Target, a DUF4845 domain-containing protein from a Betaproteobacteria bacterium: MKTLPSFMEFRAAKAAIEAVARERQGASPADIRRAFENRATIDDINTIKPTDLEIGKDGTATVISFAYRKEVPLFKNVGLYIDYAATAGGQ
Starting design, a 64-residue minibinder: DLAERARRAREILFRLAEEMARLDPSLRILSVHFDLDEDDGEYNFHLYLSGDGDVIEMRARVRN

Predicted complex (target, then binder):
């Protein structure tokens, strides 16, 4: 079943945006997306692309968020949808 | 049948939520909803979890 691996990938992606938000304070959105792409390559994050990131500011602090849906067929006529969302920022 | 499939789907969602919470103890179940559309032959079971900076919504859709 692919639901647990998708949760582990979600956690990796959340950790990546937390690290980028902390390390790239004041960086442009393009630089933030590039930094995320580099970490996603190292951490084998494939479901979230740099263009999927929502990047903004809360005062002077960078805020990065994403959301995506994982769809998993369970058995005949039964489907599972998991919507993952994470926000990192300020630190 | 539809009711049995719905029961199995509900069990699967709760087991997944328990495993997620074991791996991330900050996650809490905020709400559980279900709705039945007997005219369309569809159950929907929704489970919402929230943690530190994250939100997870699981939905099982069970159809005839």
């Amino acid at each position: 079943m692919k639901t647990l691996p998708s949760f582990m990938e979600f956690r990796a992606a959340k950790a990546a945006i937390e690290a980028v938000a902390r390390e790239r304070q004041g960086a442009s959105p393009a630089d933030i997306r590039r930094a995320f792409e580099n970490r996603a390559t190292i951490d084998d994050i494939n479901t979230i692309k740099p263009t999927d990131l929502e990047i903004g500011k809360d005062g002077t602090a960078t805020v990065i968020s994403f959301a995506y849906r994982k769809e998993v067929p369970l058995f005949k006529n039964v489907g599972l949808y998991i919507d993952y969302a994470a926000t990192a920022g300020g630190q | 049948d539809l009711a049995e499939r719905a029961r199995r789907a509900r069990e699967i969602l709760f087991r997944l939520a328990e495993e997620m919470a074991r791996l991330d103890p900050s996650l809490r179940i905020l709400s559980v909803h279900f709705d039945l559309d007997e005219d369309d032959g569809e159950y929907n079971f929704h489970l919402y979890l929230s943690g530190d900076g994250d939100v997870i919504e699981m939905r099982a859709r069970v159809r005839n």

The binder meets the target with two elements. Its first helix lays a row of side chains over a greasy surface: Arg5 and Arg8 contact target Phe75, Ile12 contacts Leu74, Leu13 contacts Leu80, Leu16 contacts Met1 and Thr3, and Met20, Leu23 and Leu27 gather around Phe7. Its third strand lies along the target strand that ends near Thr87. From Gly53 to Arg63, every second binder residue shares backbone hydrogen bonds with the target, at Thr87, Ala85, Asp83, Tyr81, Gly79 and Asn77 in turn. Between these, Asp54 forms a salt bridge with target Lys14, Ile56 sits among Phe7, Phe10 and Tyr84, Met58 rests against Ile82, and Val62 touches Val78. Two like-charged pairs also lie close together: binder Glu57 with target Asp83, and binder Arg59 with target Arg69.

All structures and effects here were computed from models and interface scores; none was measured in an experiment. Each trial is compared with the template, meaning the best design so far, which at first is the starting design.

**Trial 1: Met20 to Gln, Asp54 to Asn**

The substitutions are Met20 to Gln in the helix and Asp54 to Asn in the third strand. Together they give a much poorer predicted binder, and the template stays as it is. In the template, Met20 contacts target Phe7, while Asp54 touches Phe10, Lys14 and Ala86 and forms the salt bridge with Lys14. Gln20 still reaches Phe7 and adds a hydrogen bond to Tyr84. Asn54 keeps Phe10 and Lys14 but loses Ala86 and, having no charge, the salt bridge. The backbone hydrogen bond from binder Asp52 to Lys14 goes too. A likely reason is that the new polar contact does not repay what is lost, but the pair cannot show which substitution does the harm.

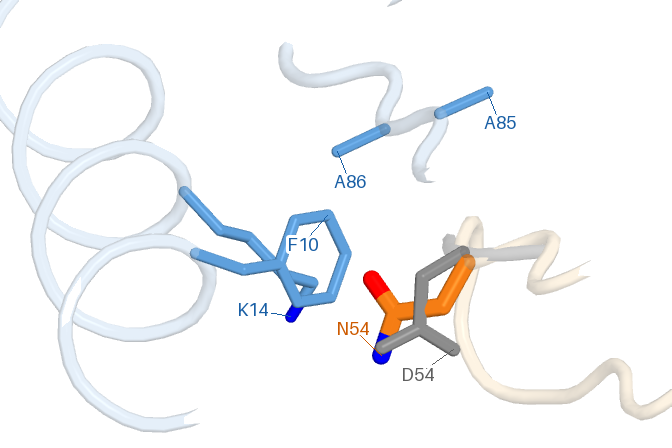
Asp54 to Asn, with target residues Phe10, Lys14, Ala85 and Ala86; the old side chain is gray, the new one orange and the target's residues blue. These views use one predicted model apiece and draw its polar contacts as dashes; only those that persist from model to model count as bonds in the text.

**Trial 2: Leu23 to His, Arg59 to Phe**

Leu23 to His, near the end of the helix, is combined with Arg59 to Phe in the third strand. The predicted effect is close to neutral, so the template is kept. Leu23 touches target Phe7, and its backbone hydrogen-bonds to Arg11. His23 keeps both and also touches Leu4 and Met8. At position 59, the arginine pairs with Tyr81 through the backbone, rests on its side chain and lies near the like-charged Arg69. Phe59 keeps both contacts with Tyr81 and removes the like charge. The contacts look slightly richer, yet the prediction does not improve, and they do not explain why.

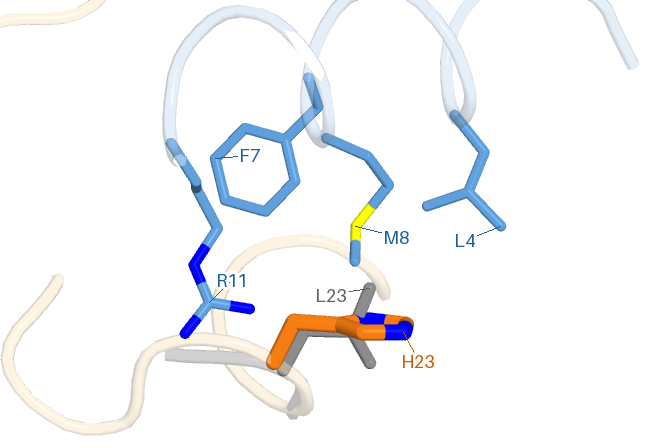
Leu23 to His, with target residues Leu4, Phe7, Met8 and Arg11.

**Trial 3: Met58 to Ala**

With Met58 to Ala in the third strand, the design is much less likely to bind, by the model. The template does not change. Met58 lies against target Ile82, one greasy side chain on another. Alanine is also nonpolar but far shorter, and it makes only marginal contact with Tyr81 and Ile82. The inference is one of size: the small side chain leaves space that methionine had filled.

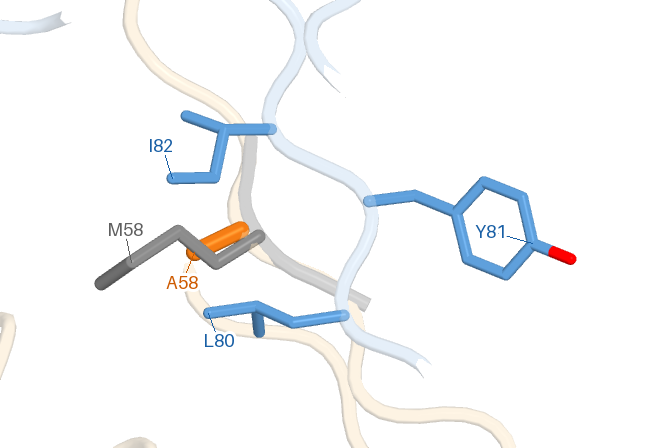
Met58 to Ala, with target residues Leu80, Tyr81 and Ile82.

**Trial 4: Ile56 to Leu**

The substitution is Ile56 to Leu, in the middle of the third strand, and predicted binding is far weaker. The template stands. Isoleucine and leucine have the same number of atoms and similar greasiness, and both touch target Phe7, Phe10 and Tyr84. The difference appears in the neighbors: the backbone hydrogen bonds from binder Asp52 to Lys14, Gly53 to Thr87 and Val55 to Ala85 all disappear. Perhaps the differently branched leucine fits this spot less well and disturbs the strand beside it. A list of side-chain contacts alone would miss this.

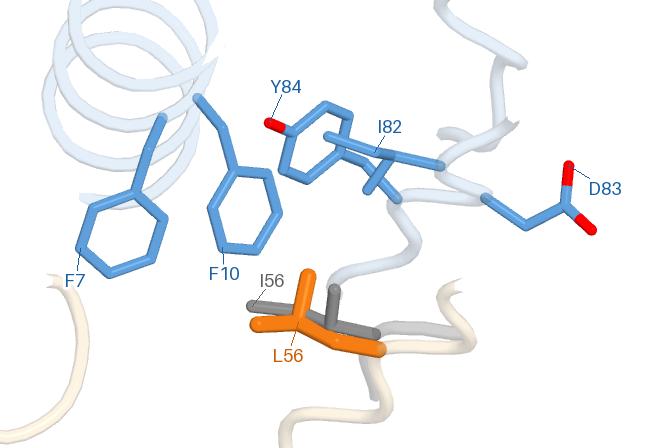
Ile56 to Leu, with target residues Phe7, Phe10, Ile82, Asp83 and Tyr84.

**Trial 5: Asp52 to Asn**

Asp52 to Asn, in the loop before the third strand, gives a poorer predicted binder, though the drop is smaller than in the trial before. The template is retained. Asp52 contributes a hydrogen bond from its backbone to target Lys14. With Asn52 that bond is absent, leaving slight contact with Lys14 and Thr87, and neighboring Asp54 no longer touches Ala86. Asparagine is almost the same size as aspartate but uncharged, so losing a negative charge near the positive Lys14 may contribute.

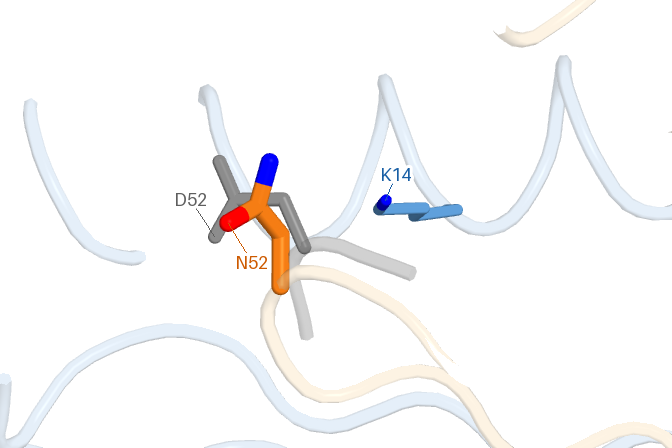
Asp52 to Asn, with target residue Lys14.

**Trial 6: Leu13 to Met**

Leu13 to Met, in the helix, leaves predicted binding essentially unchanged, and the template remains in place. Leu13 rests against target Leu80, and Met13 does the same. Both side chains are nonpolar and of similar size, which probably explains why the model hardly separates them.

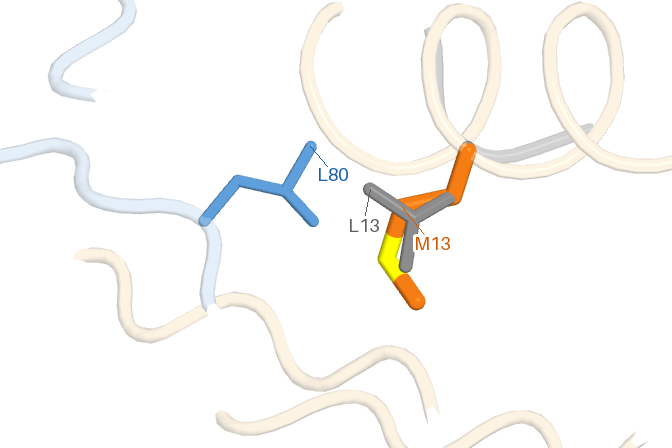
Leu13 to Met, with target residue Leu80.

**Trial 7: Val55 to Glu, Glu57 to Ala**

Two substitutions in the third strand, Val55 to Glu and Glu57 to Ala, are made together. The design is predicted to bind more tightly, by a clear margin, and both are carried forward into a new template. The backbone pairings survive: residue 55 still bonds with target Ala85, and residue 57 with Asp83. What changes at position 57 is charge. Glu57 sits close to the negative Asp83, and Ala57 does not bring a second negative charge there. Relief of that repulsion is a reasonable inference, but Glu55 arrives at the same time, so the gain cannot be assigned to either one. Asp54 also loses its contact with Ala86, without spoiling the result.

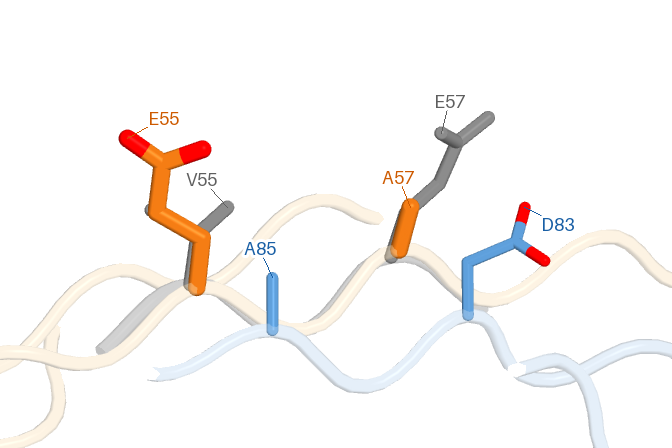
Glu57 to Ala and Val55 to Glu, with target residues Asp83 and Ala85.

**Trial 8: Leu16 to Val**

On the new template, Leu16 to Val in the helix makes little difference to the prediction. The substitution is not kept. Leu16 touches target Thr3, and the shorter Val16 still does. Around it, binder Met20 gains contacts with Ile82 and Tyr84, while Leu13 loses Leu80. These shifts may roughly cancel, which would suit a position at which a modest nonpolar side chain is enough.

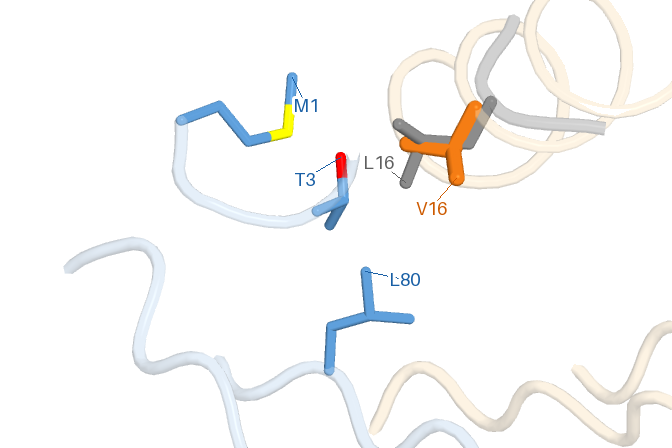
Leu16 to Val, with target residues Met1, Thr3 and Leu80.

**Trial 9: Met58 to Ile**

Met58 to Ile returns to the strand position facing target Ile82. The model rates the result about level with the template, which is left alone. Ile58 keeps the contact with Ile82. Elsewhere, Met20 gains Tyr84 and Arg61 gains a hydrogen bond to Tyr81, while Leu13 loses Leu80. Set beside the alanine of Trial 3, this suggests that position 58 needs a nonpolar side chain with some bulk, not methionine in particular.

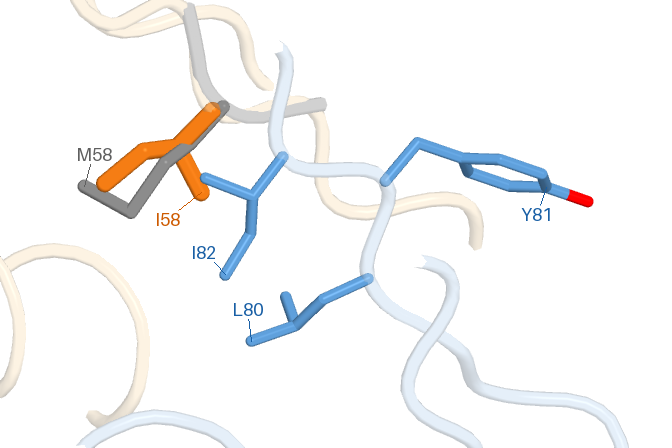
Met58 to Ile, with target residues Leu80, Tyr81 and Ile82.

**Trial 10: Met20 to Asp**

Met20 to Asp, in the helix, has a strongly negative predicted effect, and the template is unchanged. Met20 lies against target Phe7. For Asp20 the model gives no reliable placement, so its contacts cannot be described. The chemistry still offers an inference: a short, charged side chain is a poor substitute for a long, greasy one beside a phenylalanine.

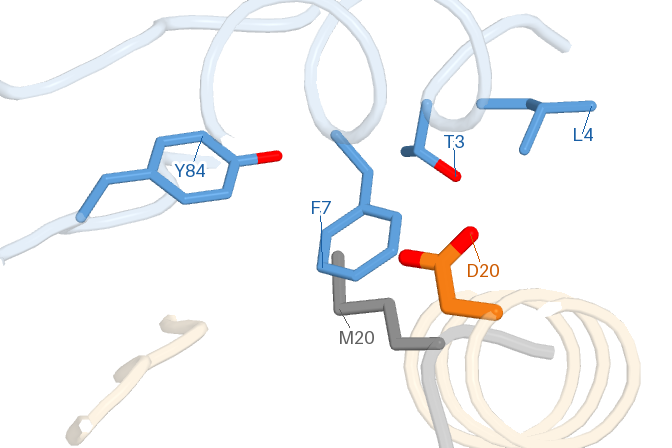
Met20 to Asp, with target residues Thr3, Leu4, Phe7 and Tyr84.

**Trial 11: Leu23 to Ile, Arg59 to Leu**

Leu23 to Ile in the helix and Arg59 to Leu in the third strand are tried as a pair. Predicted binding is neither clearly stronger nor clearly weaker, and neither substitution is kept. Leu23 touches target Phe7; Ile23 touches Phe7, Met8 and Arg11. Leu59 keeps the backbone pairing with Tyr81 and the contact with its side chain, and removes the positive charge near Arg69. As in Trial 2, a nonpolar residue at 59 escapes the like charge without a visible gain, so that repulsion may matter little, although a partner substitution is present both times.

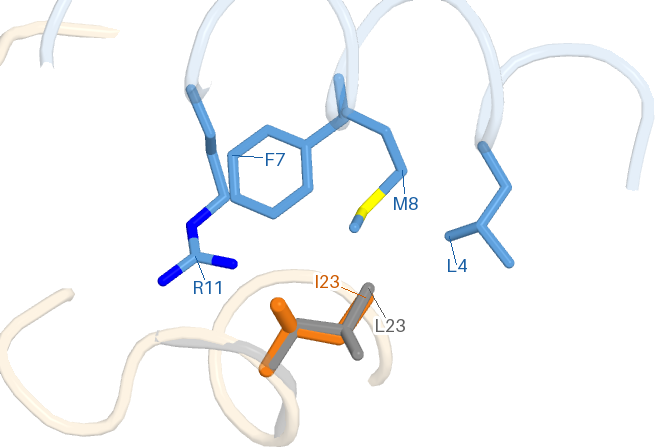
Leu23 to Ile, with target residues Leu4, Phe7, Met8 and Arg11.

**Trial 12: Glu55 to Arg, Arg61 to Glu**

Glu55 to Arg and Arg61 to Glu reverse the charge at two positions in the third strand. The pair scores much like the template, which stays. Arg55 holds the backbone pairing with target Ala85, just as Glu55 does. Glu61 holds the pairing with Gly79 and exchanges the arginine's contact with Tyr81 for a hydrogen bond to that same residue. Asp54 also regains Ala86. The preserved backbone pairings probably matter more here than the sign of either charge.

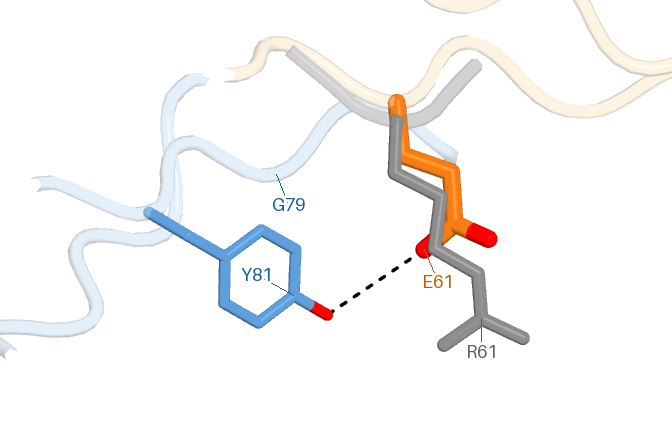
Arg61 to Glu, with target residues Gly79 and Tyr81.

**Trial 13: Ala9 to Met, Ile12 to Pro**

Ala9 to Met and Ile12 to Pro both fall in the helix. The combination is far less likely to bind, by the model, and is dropped. Ala9 only grazes target Val78, while Ile12 rests on Leu74. Neither replacement is placed reliably, so no new contacts can be read. Proline is the likelier culprit, since it is known to disrupt helices, but Met9 was not tested apart from it.

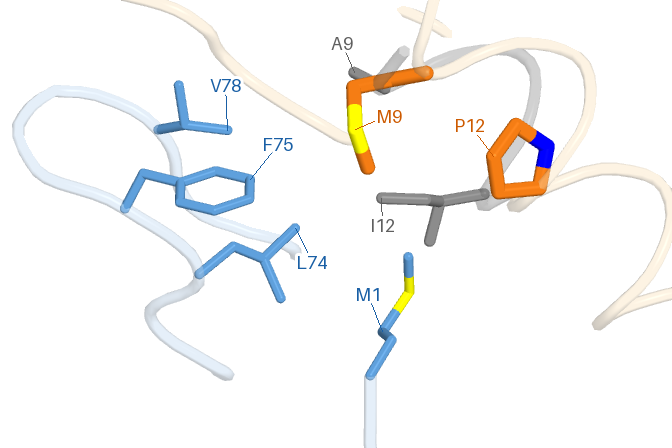
Ile12 to Pro and Ala9 to Met, with target residues Met1, Leu74, Phe75 and Val78.

**Trial 14: Arg61 to Glu**

Arg61 to Glu now appears alone, and the model sees no real change. The template is kept. Again Glu61 retains the backbone pairing with target Gly79 and forms a hydrogen bond to Tyr81 in place of the arginine's contact there. Position 61 thus seems to accept either charge. It also follows that Arg55, in Trial 12, was probably close to neutral as well.

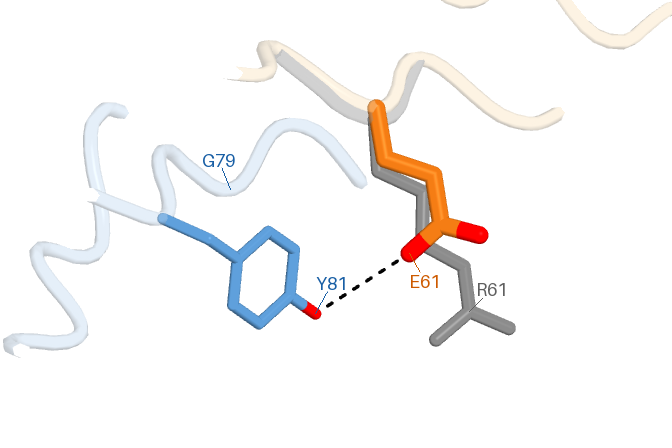
Arg61 to Glu, with target residues Gly79 and Tyr81.

**Trial 15: Leu13 to Met, Asp52 to His**

Leu13 to Met in the helix is joined by Asp52 to His in the loop. The outcome is roughly even with the template, and the substitutions are set aside. Met13 keeps its place against target Leu80, as it did in Trial 6. His52 preserves the backbone hydrogen bond to Lys14 that was missing with asparagine, and Asp54 touches Ala86 again. Keeping that backbone contact may be why histidine fares better here than asparagine did, so a negative charge at 52 does not look essential.

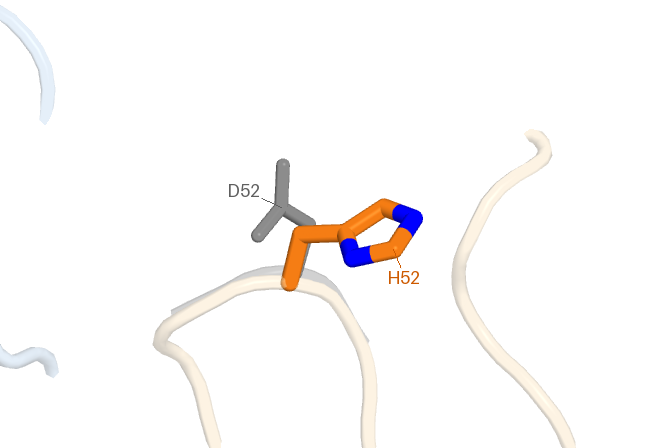
Asp52 to His, shown on the binder.

**Trial 16: Ile56 to Asn**

Ile56 to Asn places a polar side chain in the middle of the third strand. The result is a much poorer predicted binder, and the template holds. Ile56 sits among target Phe7, Phe10 and Tyr84. The model does not place Asn56 dependably, so there are no new contacts to compare. Polarity is the natural inference: asparagine has little to offer a pocket lined with aromatic rings.

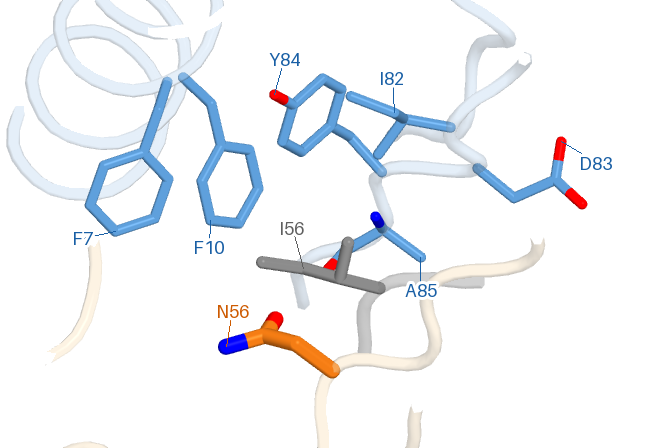
Ile56 to Asn, with target residues Phe7, Phe10, Ile82, Asp83, Tyr84 and Ala85.

**Trial 17: Asp54 to Val**

Asp54 to Val, in the third strand, has a clearly positive predicted effect, and the substitution enters the template. Asp54 touches target Phe10 and Lys14 and forms the salt bridge with Lys14. Val54 gives up the salt bridge but keeps both contacts. Two neighboring interactions go as well: the backbone hydrogen bond from Asp52 to Lys14, and the contact of Ile56 with Phe10. On paper the contact list is shorter, yet the prediction improves. A nonpolar side chain may simply suit Phe10 better than a charged one, enough to outweigh the lost salt bridge.

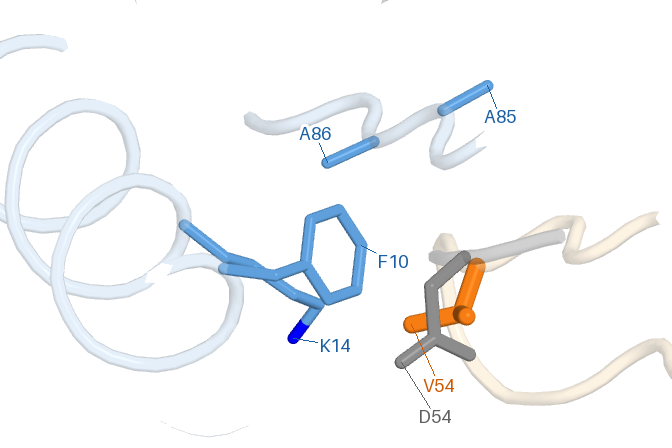
Asp54 to Val, with target residues Phe10, Lys14, Ala85 and Ala86.

**Trial 18: Ala9 to Leu, Ile12 to Thr**

Ala9 to Leu and Ile12 to Thr change the same two helix positions as Trial 13. The design is predicted to bind more weakly, by a plain margin, and the template is unaltered. Leu9 gains a real contact with target Val78. Thr12, smaller and more polar than isoleucine, has only a faint hold on Leu74 and Phe75. Binder Arg5 also loses Phe75 and Val78, and Leu16 loses Thr3. The weakened contact at 12 fits the result, but the larger residue at 9 may share the blame.

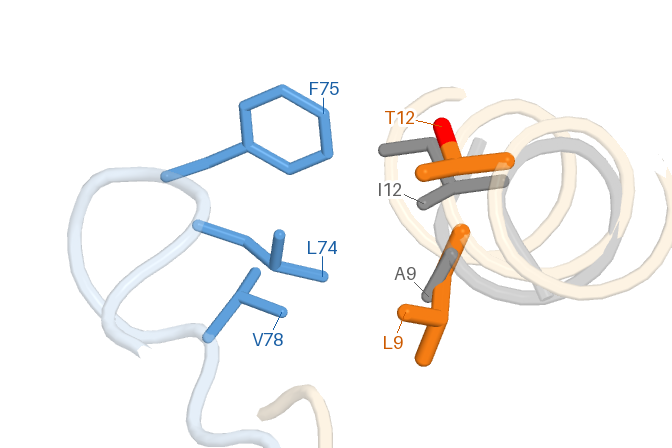
Ile12 to Thr and Ala9 to Leu, with target residues Leu74, Phe75 and Val78.

**Trial 19: Ala57 to Ile**

Ala57 to Ile, in the third strand, comes out about equal to the template, so alanine stays. Both residues make the same backbone pairing with target Asp83, and the larger side chain gains no listed contact. Both are also uncharged, so neither brings back the like charge that Glu57 had placed near Asp83.

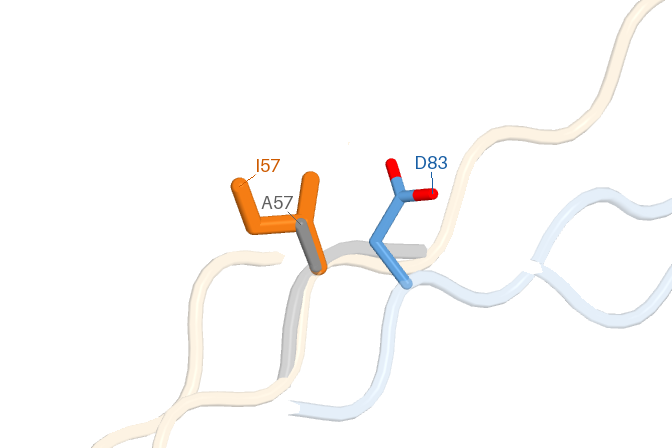
Ala57 to Ile, with target residue Asp83.

**The final design**

The best design overall is the template from Trial 17. It carries Asp54 to Val, Val55 to Glu and Glu57 to Ala, and it is a far better predicted binder than the starting design.

Final design: DLAERARRAREILFRLAEEMARLDPSLRILSVHFDLDEDDGEYNFHLYLSGDGVEIAMRARVRN

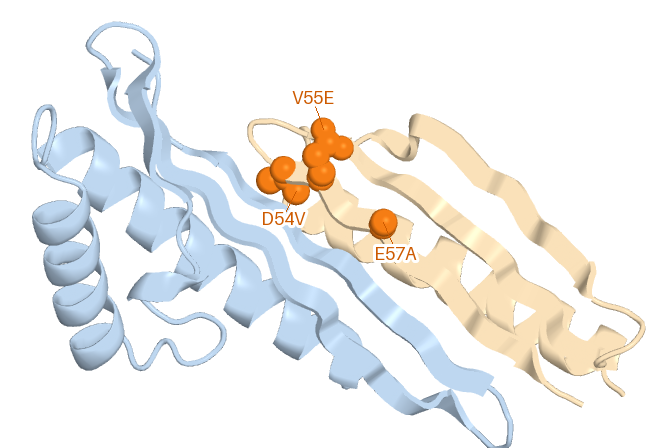
The whole final complex, with the target in pale blue, the binder in pale orange, and the side chains that differ from the start as orange spheres.

**What this target wants from a binder**

The predictions favor a greasy helix face joined to a strand that pairs with the target's edge. In the helix, position 20 calls for a long nonpolar side chain against Phe7: aspartate there is strongly disfavored, and glutamine fails in company with another substitution. Position 12 seems to want isoleucine over Leu74, though both replacements came with a change at 9. Positions 13, 16 and 23 are more forgiving. Methionine at 13 and valine at 16 are tolerated, as are isoleucine and even histidine at 23, those last two only in paired trials.

In the strand, position 56 is the most exacting: isoleucine is favored among Phe7 and Tyr84, and neither leucine nor asparagine replaces it. Position 58 needs nonpolar bulk against Ile82, supplied by methionine or isoleucine but not alanine. Position 54 favors valine beside Phe10 and Lys14, even at the price of a salt bridge.

Positions 55, 57, 59 and 61 pair through their backbones, which leaves more freedom in the side chain. An uncharged residue at 57 is the sensible choice near Asp83, though its benefit was never separated from that of Glu55. Either charge appears acceptable at 61, and probably at 55. Removing the arginine at 59 brought no visible gain.

At position 52, asparagine is disfavored and histidine tolerated, but the backbone bond to Lys14 is not indispensable, since the final design lacks it. The things to avoid are polar or charged groups against Phe7, undersized side chains facing Ile82, and proline within the helix, the last a caution drawn from a single paired trial. A longer list of contacts is not a safe guide by itself: Trial 17 improves the prediction with fewer.